Q: How does a small protein hold a surface that is oily in the middle and carries charges of both signs close by? That is the problem posed by this site on a HEPN domain-containing protein from Pseudomonadota. The binder is a 74-residue minibinder.

Target sequence: MSGIPFTNRELRRAWRELSAIAAPSNGVARKNPHRLLLFYAVECGLKAVWLKRQSRDLFDCDDIDDKGHNLRQLLKDLRVGASLSLPENLQLQPVIRNGNDQPRNGGVSILHQAWRYGGECASPTDQDCEDQLQRVLNWIQGELK

Starting binder sequence: SSSAEERRREAEEDYEEAKAKLREMREEMMEMVEEQYEKGKIDEEKREEQLELVEEMFERAFEEAEEDFEEAIQ

The two are predicted to dock like this:
């Protein structure tokens, strides 16, 4: 399955503007819509860093097939180091269905799903995940200047 | 109703709930962009650019929700 290719210019535009939209107001914690856009901003930014290092202009179908929408794989391929790694396993707050707790677990890819549906991360917490994404975003800014 | 039919109904309910949530989230983000414009933090060109990106990102989110639904009913 392939997604839609994007140019370096498009990815940098999305990274800049989504970062601005997702930025927390002074003293106000992010909500799930901000976190979702933060996730997308990081994704766009990481793809732009990848293209810069490859001296390429298009994040094409081969890149999508190789890296997909997996932020952990992108970070690993960019060799950002352990301090910027995203959690390997996420545990959302369970929901009760048919009288039983329904556990919800997965890799970092479920993070944007959770925030898309208004879910809540239990371990790591929403705030822990947000903080790590923000650290990655700060690193991206240094790489793209 | 069968067990498979019950699972499909639950998937349909989850999907409708996801879409409703996404519409609320999109509205909230668009209101925030409008607020930044009204406060003079961004100009009209930037406002249009940011609104367009919010629309694009939520369109992607709606598509991903649809894919989740299709996977759930396989």
């Amino acid at each position: 399955m392939s997604g839609i290719p994007f140019t370096n210019r498009e990815l940098r535009r999305a990274w800049r503007e989504l970062s601005a939209i997702a930025a927390p107001s002074n003293g106000v914690a992010r909500k799930n819509p901000h976190r979702l856009l933060l996730f997308y901003a990081v994704e766009c930014g990481l793809k732009a860093v990848w293209l810069k290092r490859q001296s390429r202009d298009l994040f094409d179908c081969d890149d999508i097939d190789d890296k997909g929408h997996n932020l952990r794989q992108l970070l690993k391929d960019l060799r950002v180091g352990a301090s910027l790694s995203l959690p390997e396993n996420l545990q959302l707050q369970p929901v009760i269905r048919n009288g039983n707790d329904q556990p919800r677990n997965g890799g970092v890819s479920i993070l944007h799903q959770a925030w898309r549906y208004g879910g809540e991360c239990a371990s790591p917490t929403d705030q822990d995940c947000e903080d790590q994404l923000q650290r990655v975003l700060n690193w991206i800014q240094g790489e793209l200047k | 109703s069968s067990s498979a039919e019950e699972r499909r109904r639950e998937a349909e309910e989850d999907y409708e709930e996801a879409k409703a949530k996404l519409r609320e989230m999109r509205e909230e983000m668009m209101e925030m962009v409008e607020e930044q414009y009204e406060k003079g933090k961004i100009d009209e060109e930037k406002r249009e650019e940011q609104l367009e990106l919010v629309e694009e990102m939520f369109e992607r989110a709606f598509e991903e929700a649809e894919e989740d639904f299709e996977e759930a009913i396989q």

What does each side bring?

A: The target's site is mostly helical. Leu18, Ile21, Leu36 and Leu37 offer nonpolar surface, with Pro33, Tyr40 and Tyr117 adding flat or aromatic faces. Among them sit positive Arg13, Arg16 and Arg116 and negative Glu17. The binder answers with two helices. In the starting model, its Met25, Met29 and Met57 cover nonpolar surface, while its Lys46 pairs with target Glu17 and its Glu52 with target Arg13. All of this is computed: the structures and the binding outcomes are a model's predictions, not measurements.

Q: Take the first mutant, Ala18Lys/Arg60Gly. Is it worse at binding than the starting design?

A: No, it's predicted to be far better, and it becomes the incumbent. Residue 18 is on the binder's first helix and touches target Tyr117 both as alanine and as lysine. Residue 60, on the second helix, gives up packing on Tyr40 and a salt bridge with Glu43, since glycine has no side chain to make them. Elsewhere, binder Leu22 now reaches Tyr117 too. Lysine's longer chain may cover more of that tyrosine, but the two substitutions came together, so neither can claim the gain.

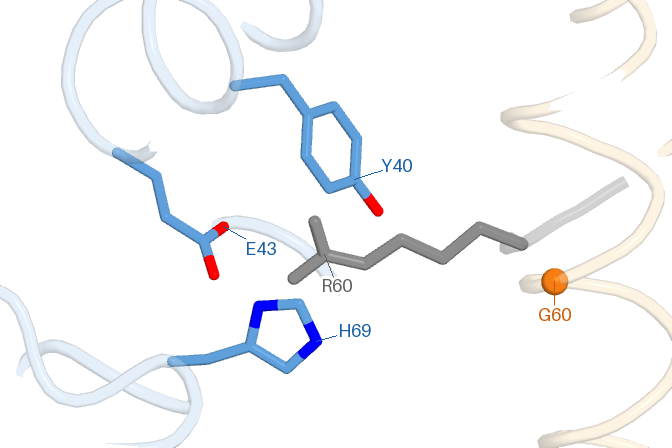
Close-up of Arg60Gly, with the old side chain in gray, the new residue in orange, and the target's Tyr40, Glu43 and His69 in blue. Dashes in these pictures mark polar contacts in a single prediction; the discussion ignores those that don't recur across predictions.

Q: Thinking about Glu49Trp on that incumbent. Worth it?

A: Probably not; binding is predicted to fall sharply, so the incumbent stays. Glu49, on the second helix, packs on target Arg13 and Glu17 and forms a salt bridge with Arg13. Tryptophan still packs on both residues but has no charge to pair with the arginine. That lost pairing is a likely reason for the drop, even though glutamate also sits near the like-charged Glu17.

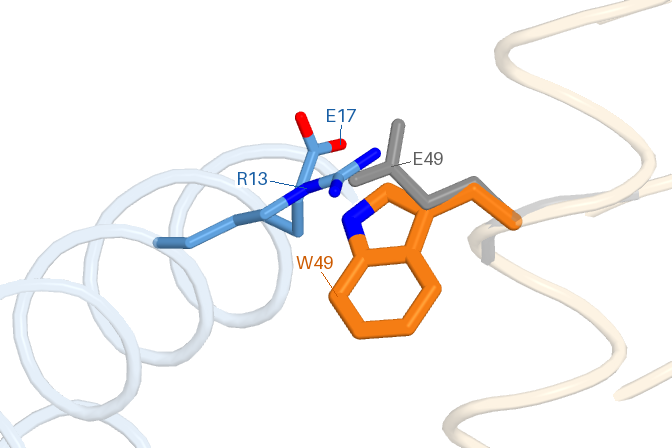
Close-up of Glu49Trp beside the target's Arg13 and Glu17.

Q: What's the binding outcome of Ala4Glu/Met32Leu?

A: A large predicted reduction; the incumbent is kept. Residue 4, near the start of the first helix, has no steady target contact before or after. Residue 32, further along that helix, swaps packing on Ile21 and Leu37 for packing on Ile21 and His34. That is a modest change between two nonpolar side chains, and the contacts don't account for so large a loss. Nor can it be assigned to either substitution.

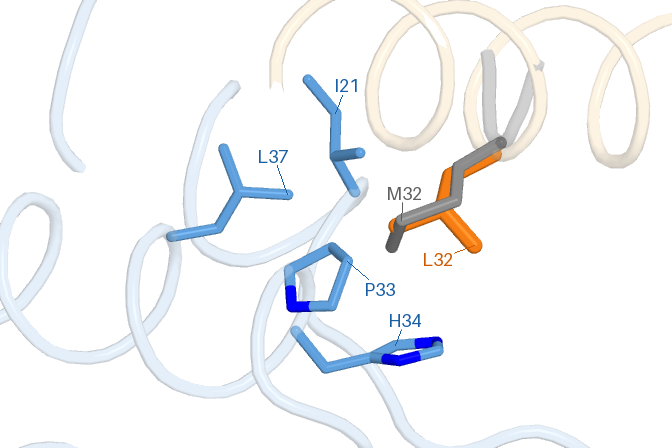
Close-up of Met32Leu, with the target's Ile21, Pro33, His34 and Leu37.

Q: Would Glu28Met strengthen how the binder grips the target?

A: No, the grip is predicted to weaken greatly, and the mutant is dropped. Glu28 lies on the first helix against target Pro33, and methionine packs on the same proline. The contact list therefore shows no reason for the loss. What changes for certain is that a negative charge is replaced by a nonpolar side chain, so the charge may matter in a way these contacts don't capture.

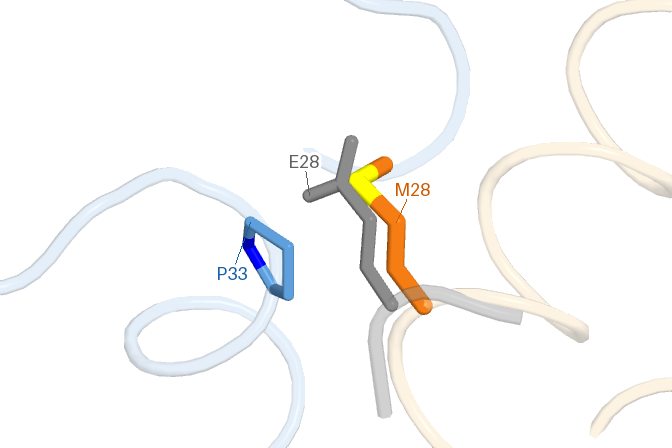
Close-up of Glu28Met against the target's Pro33.

Q: Is the Met29Ile mutant worse than the incumbent?

A: No, it's predicted to be better, and it takes over as the incumbent. Residue 29 is one position along the first helix. Methionine packs on target Pro33, Leu36 and Leu37; isoleucine keeps Pro33 and Leu37 but not Leu36. Fewer contacts, then, but a better prediction. Perhaps the stiffer, branched side chain suits this nonpolar patch better than flexible methionine. This substitution was made alone, so the gain is its own.

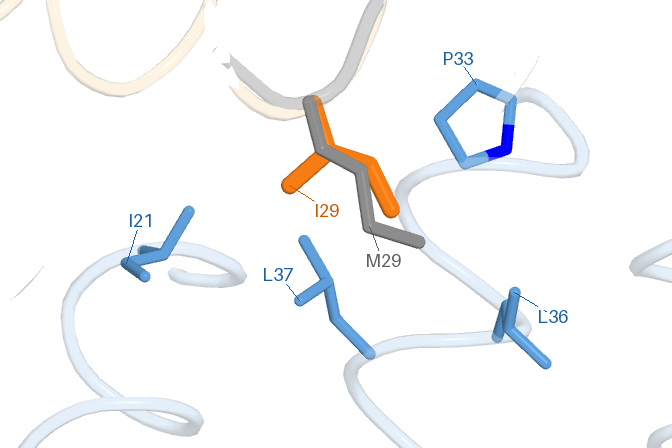
Close-up of Met29Ile among the target's Ile21, Pro33, Leu36 and Leu37.

Q: Now Lys18Ala/Ile29Met, which puts the starting residues back at both positions. Worth it?

A: Probably not; a large fall in binding is predicted, and the incumbent stands. Before the change, Lys18 packs on target Tyr117 and Ile29 on Pro33 and Leu37. The mutant gives no reliable model of the complex, so its new contacts can't be read. Losing isoleucine fits the previous result. Losing lysine may add to the damage, but this pair doesn't separate the two.

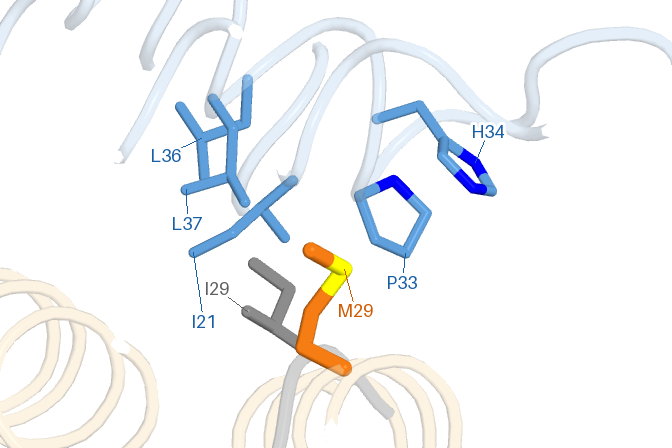
Close-up of Ile29Met, with the target's Ile21, Pro33, His34, Leu36 and Leu37.

Q: What's the binding outcome of Lys21Ala?

A: No meaningful shift is predicted, so the incumbent is unchanged. Lys21, on the first helix, packs on target Tyr117, and so does the much smaller alanine. The kept contact probably explains why trimming the side chain costs so little here.

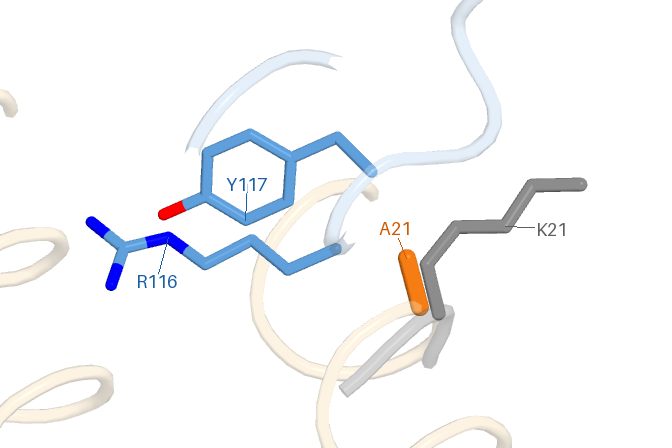
Close-up of Lys21Ala near the target's Arg116 and Tyr117.

Q: Would Leu53Val/Ala61Ile strengthen the grip?

A: Yes, binding is predicted to improve, and this mutant becomes the incumbent. Both positions are on the second helix. Val53 keeps leucine's packing on target Arg13, Ala14 and Glu17 and adds Leu18. Ile61 keeps alanine's contact with Arg116 and adds Tyr40, plausibly because it is larger. Around them, binder Glu49 now pairs with Arg16 and Glu52 with Arg13. The credit is shared, since the substitutions were made together.

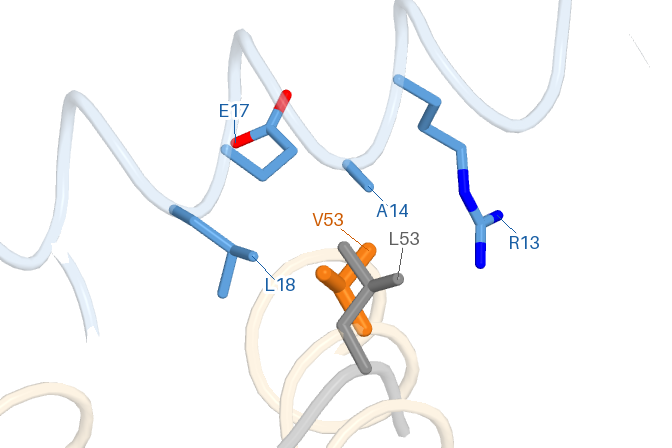
Close-up of Leu53Val, with the target's Arg13, Ala14, Glu17 and Leu18.

Q: Is Lys18Thr/Glu49Gln worse than this new incumbent?

A: Yes, it's predicted to be worse, and it isn't carried forward. Thr18 still packs on target Tyr117. Gln49, however, loses the salt bridge with Arg16 and is left with only faint contact with Arg13 and Glu17. Glutamine is neutral, so the missing charge is a reasonable suspect. Binder Lys21 also loses its hydrogen bond to the backbone of Tyr117, and the share owed to each substitution is unknown.

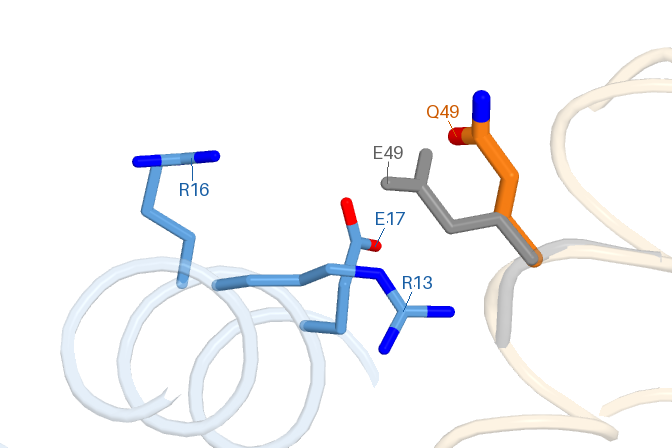
Close-up of Glu49Gln beside the target's Arg13, Arg16 and Glu17.

Q: Thinking about Leu22Met/Glu64Lys. Worth it?

A: Probably not; binding is predicted to drop a long way, and the incumbent holds. On the first helix, Leu22 packs on target Arg116 and Tyr117, while Met22 keeps only the tyrosine. On the second, Glu64 hydrogen-bonds to His69 and pairs with Arg116; Lys64 has no steady contact. Placing a positive charge near Arg116 probably hurts, though the methionine may contribute.

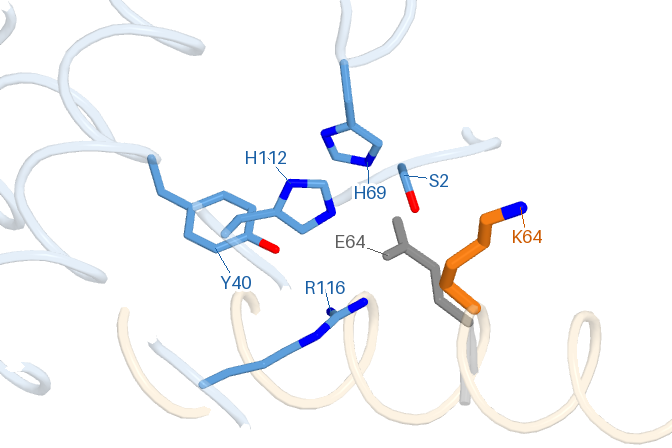
Close-up of Glu64Lys, with the target's Ser2, Tyr40, His69, His112 and Arg116.

Q: What's the binding outcome of Lys46Glu/Met57Lys?

A: A predicted reduction, so the incumbent remains. Both residues are on the second helix. Lys46 packs on target Glu17 and forms a salt bridge with it; Glu46 has no steady contact. Met57 packs on Leu18, Leu37 and Tyr40, while Lys57 keeps only the tyrosine. The likely trouble is a negative charge facing Glu17 and a positive one placed against leucines, but the pair doesn't show which costs more.

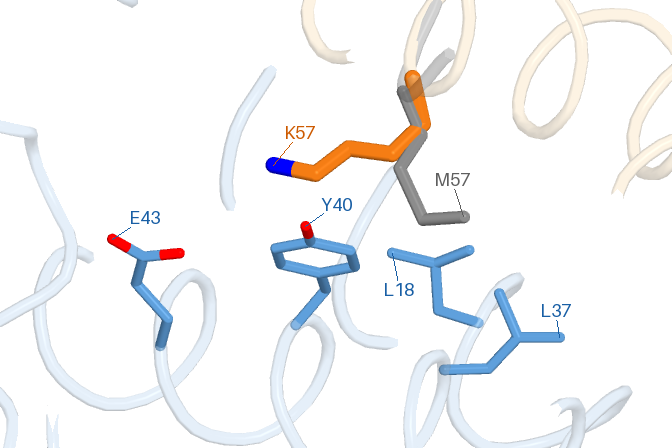
Close-up of Met57Lys among the target's Leu18, Leu37, Tyr40 and Glu43.

Q: Would Met32Leu/Glu56Gln strengthen the grip? Residue 32 gets the same leucine as before, with a different partner.

A: No, binding is predicted to stay roughly where it was, and the incumbent is kept. Leu32 packs on target His34, as methionine does, and adds Ile21. On the second helix, Gln56 loses Glu56's salt bridge with Arg13 and barely reaches that residue. A small nonpolar gain may offset the lost charge pair. Leucine at 32 seems tolerable here, which makes it a less certain culprit in the earlier failure, although the background has changed since.

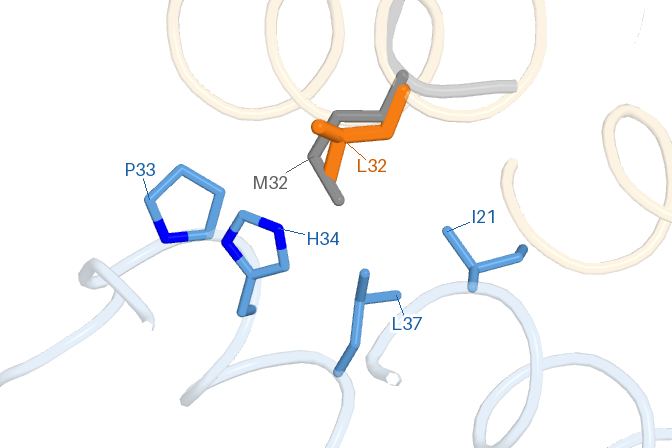
Close-up of Met32Leu in the newer background, with the target's Ile21, Pro33, His34 and Leu37.

Q: Is the Lys18Leu/Lys46Arg mutant worse than the incumbent?

A: Yes, predicted worse, and it is set aside. Leu18 still packs on target Tyr117. Arg46 keeps the salt bridge with Glu17 but loses the packing on it. Binder Lys21 also loses its hydrogen bond to the Tyr117 backbone, and Met25 its contact with Asn32. Keeping the positive charge at 46 is evidently not enough to rescue the pair, and the contacts don't say which substitution does more harm.

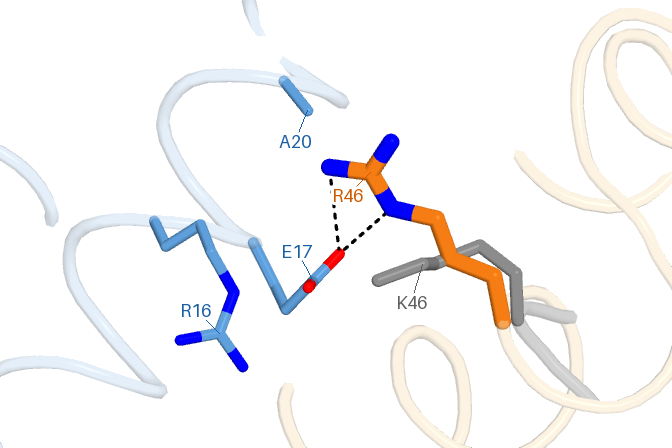
Close-up of Lys46Arg, with the target's Arg16, Glu17 and Ala20.

Q: Thinking about Ile61Val/Glu64Ala. Worth it?

A: Probably not; a fall in binding is predicted, and the incumbent stays. Val61 packs on target Tyr40 and Arg116, just as isoleucine does. Ala64 loses the hydrogen bond to His69 and the salt bridge with Arg116, which it now barely reaches. Alanine's lack of charge is the likelier cause, though the slightly smaller valine can't be cleared.

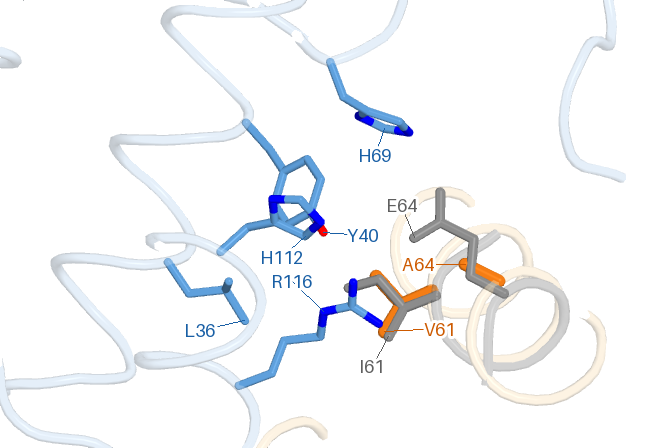
Close-up of Ile61Val and Glu64Ala, with the target's Leu36, Tyr40, His69, His112 and Arg116.

Q: What's the binding outcome of Gln50Leu/Glu64Ala?

A: A large predicted reduction; the incumbent is retained. Gln50, on the second helix, hydrogen-bonds to target Glu17 and packs on it and Ile21. The mutant's modelled complex is too uncertain to read contacts from. Still, leucine's side chain can't hydrogen-bond to Glu17, and alanine can't pair with Arg116, so both changes plausibly contribute.

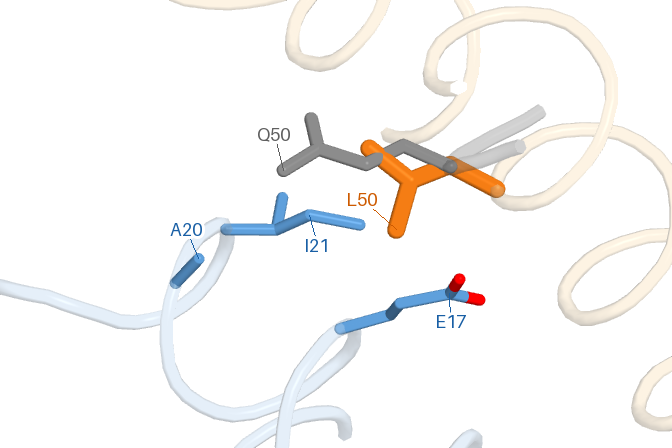
Close-up of Gln50Leu, with the target's Glu17, Ala20 and Ile21.

Q: Would Glu49Lys/Val53Trp strengthen the grip?

A: No, it's predicted to weaken it greatly, and the incumbent is unchanged. Lys49 has no steady contact where Glu49 paired with target Arg16. Trp53 packs only on Ala14, losing Arg13, Glu17 and Leu18. A positive charge near arginines and a side chain too bulky for its spot would both fit the loss, but they can't be separated.

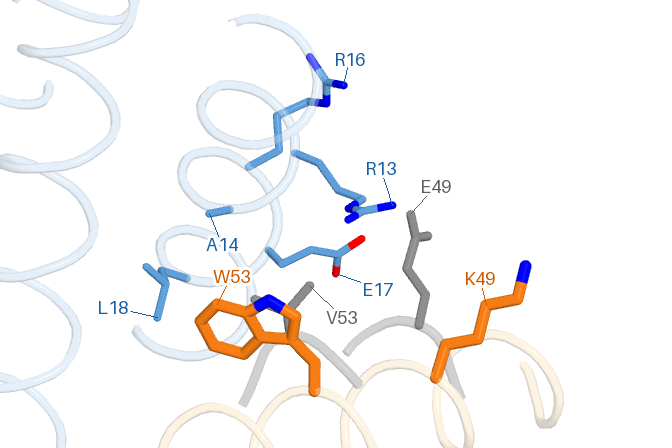
Close-up of Glu49Lys and Val53Trp, with the target's Arg13, Ala14, Arg16, Glu17 and Leu18.

Q: Which design is the overall best, then?

A: The incumbent carrying Ala18Lys, Met29Ile, Leu53Val, Arg60Gly and Ala61Ile. It is predicted to bind far better than the starting design.

Final binder sequence: SSSAEERRREAEEDYEEKKAKLREMREEIMEMVEEQYEKGKIDEEKREEQLEVVEEMFEGIFEEAEEDFEEAIQ

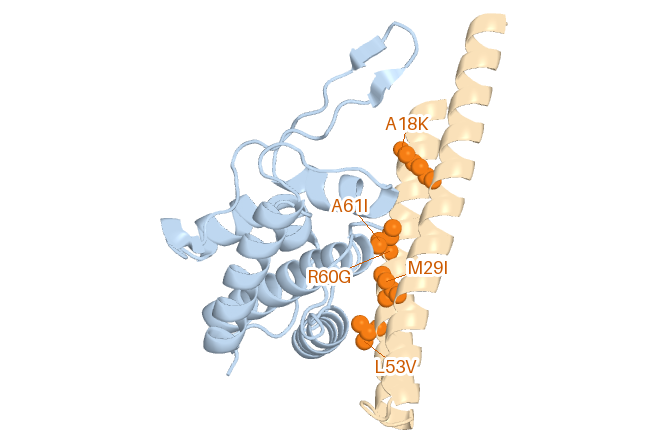
The whole final complex, with the target in pale blue, the binder in pale orange, and the side chains that differ from the start as orange spheres.

Q: What does this target want from a binder?

A: The predictions favor a nonpolar core with matched charges around it. On the first helix, they favor isoleucine at 29 over methionine, facing Pro33 and Leu37, and glutamate at 28 over methionine. Lysine at 18 looks useful beside Tyr117, but it was always changed along with something else. Position 21 tolerates alanine, at least in the background where that was tried, and 32 appears to accept leucine.

On the second helix, keep glutamate at 49 for the target's arginines: tryptophan fails there alone, and glutamine and lysine fail in pairs. Glutamate at 64, facing Arg116 and His69, and lysine at 46, facing Glu17, are also favored, though only paired changes tested them. The same caution applies to glutamine at 50, methionine at 57, and the compact, branched valine at 53 and isoleucine at 61.

Avoid charges that meet their own sign, charged side chains against the leucines, and large aromatics at 49 or 53. And don't judge by contacts alone: Glu28Met keeps its contact and is still predicted to do far worse, while Met29Ile loses one and is predicted to do better.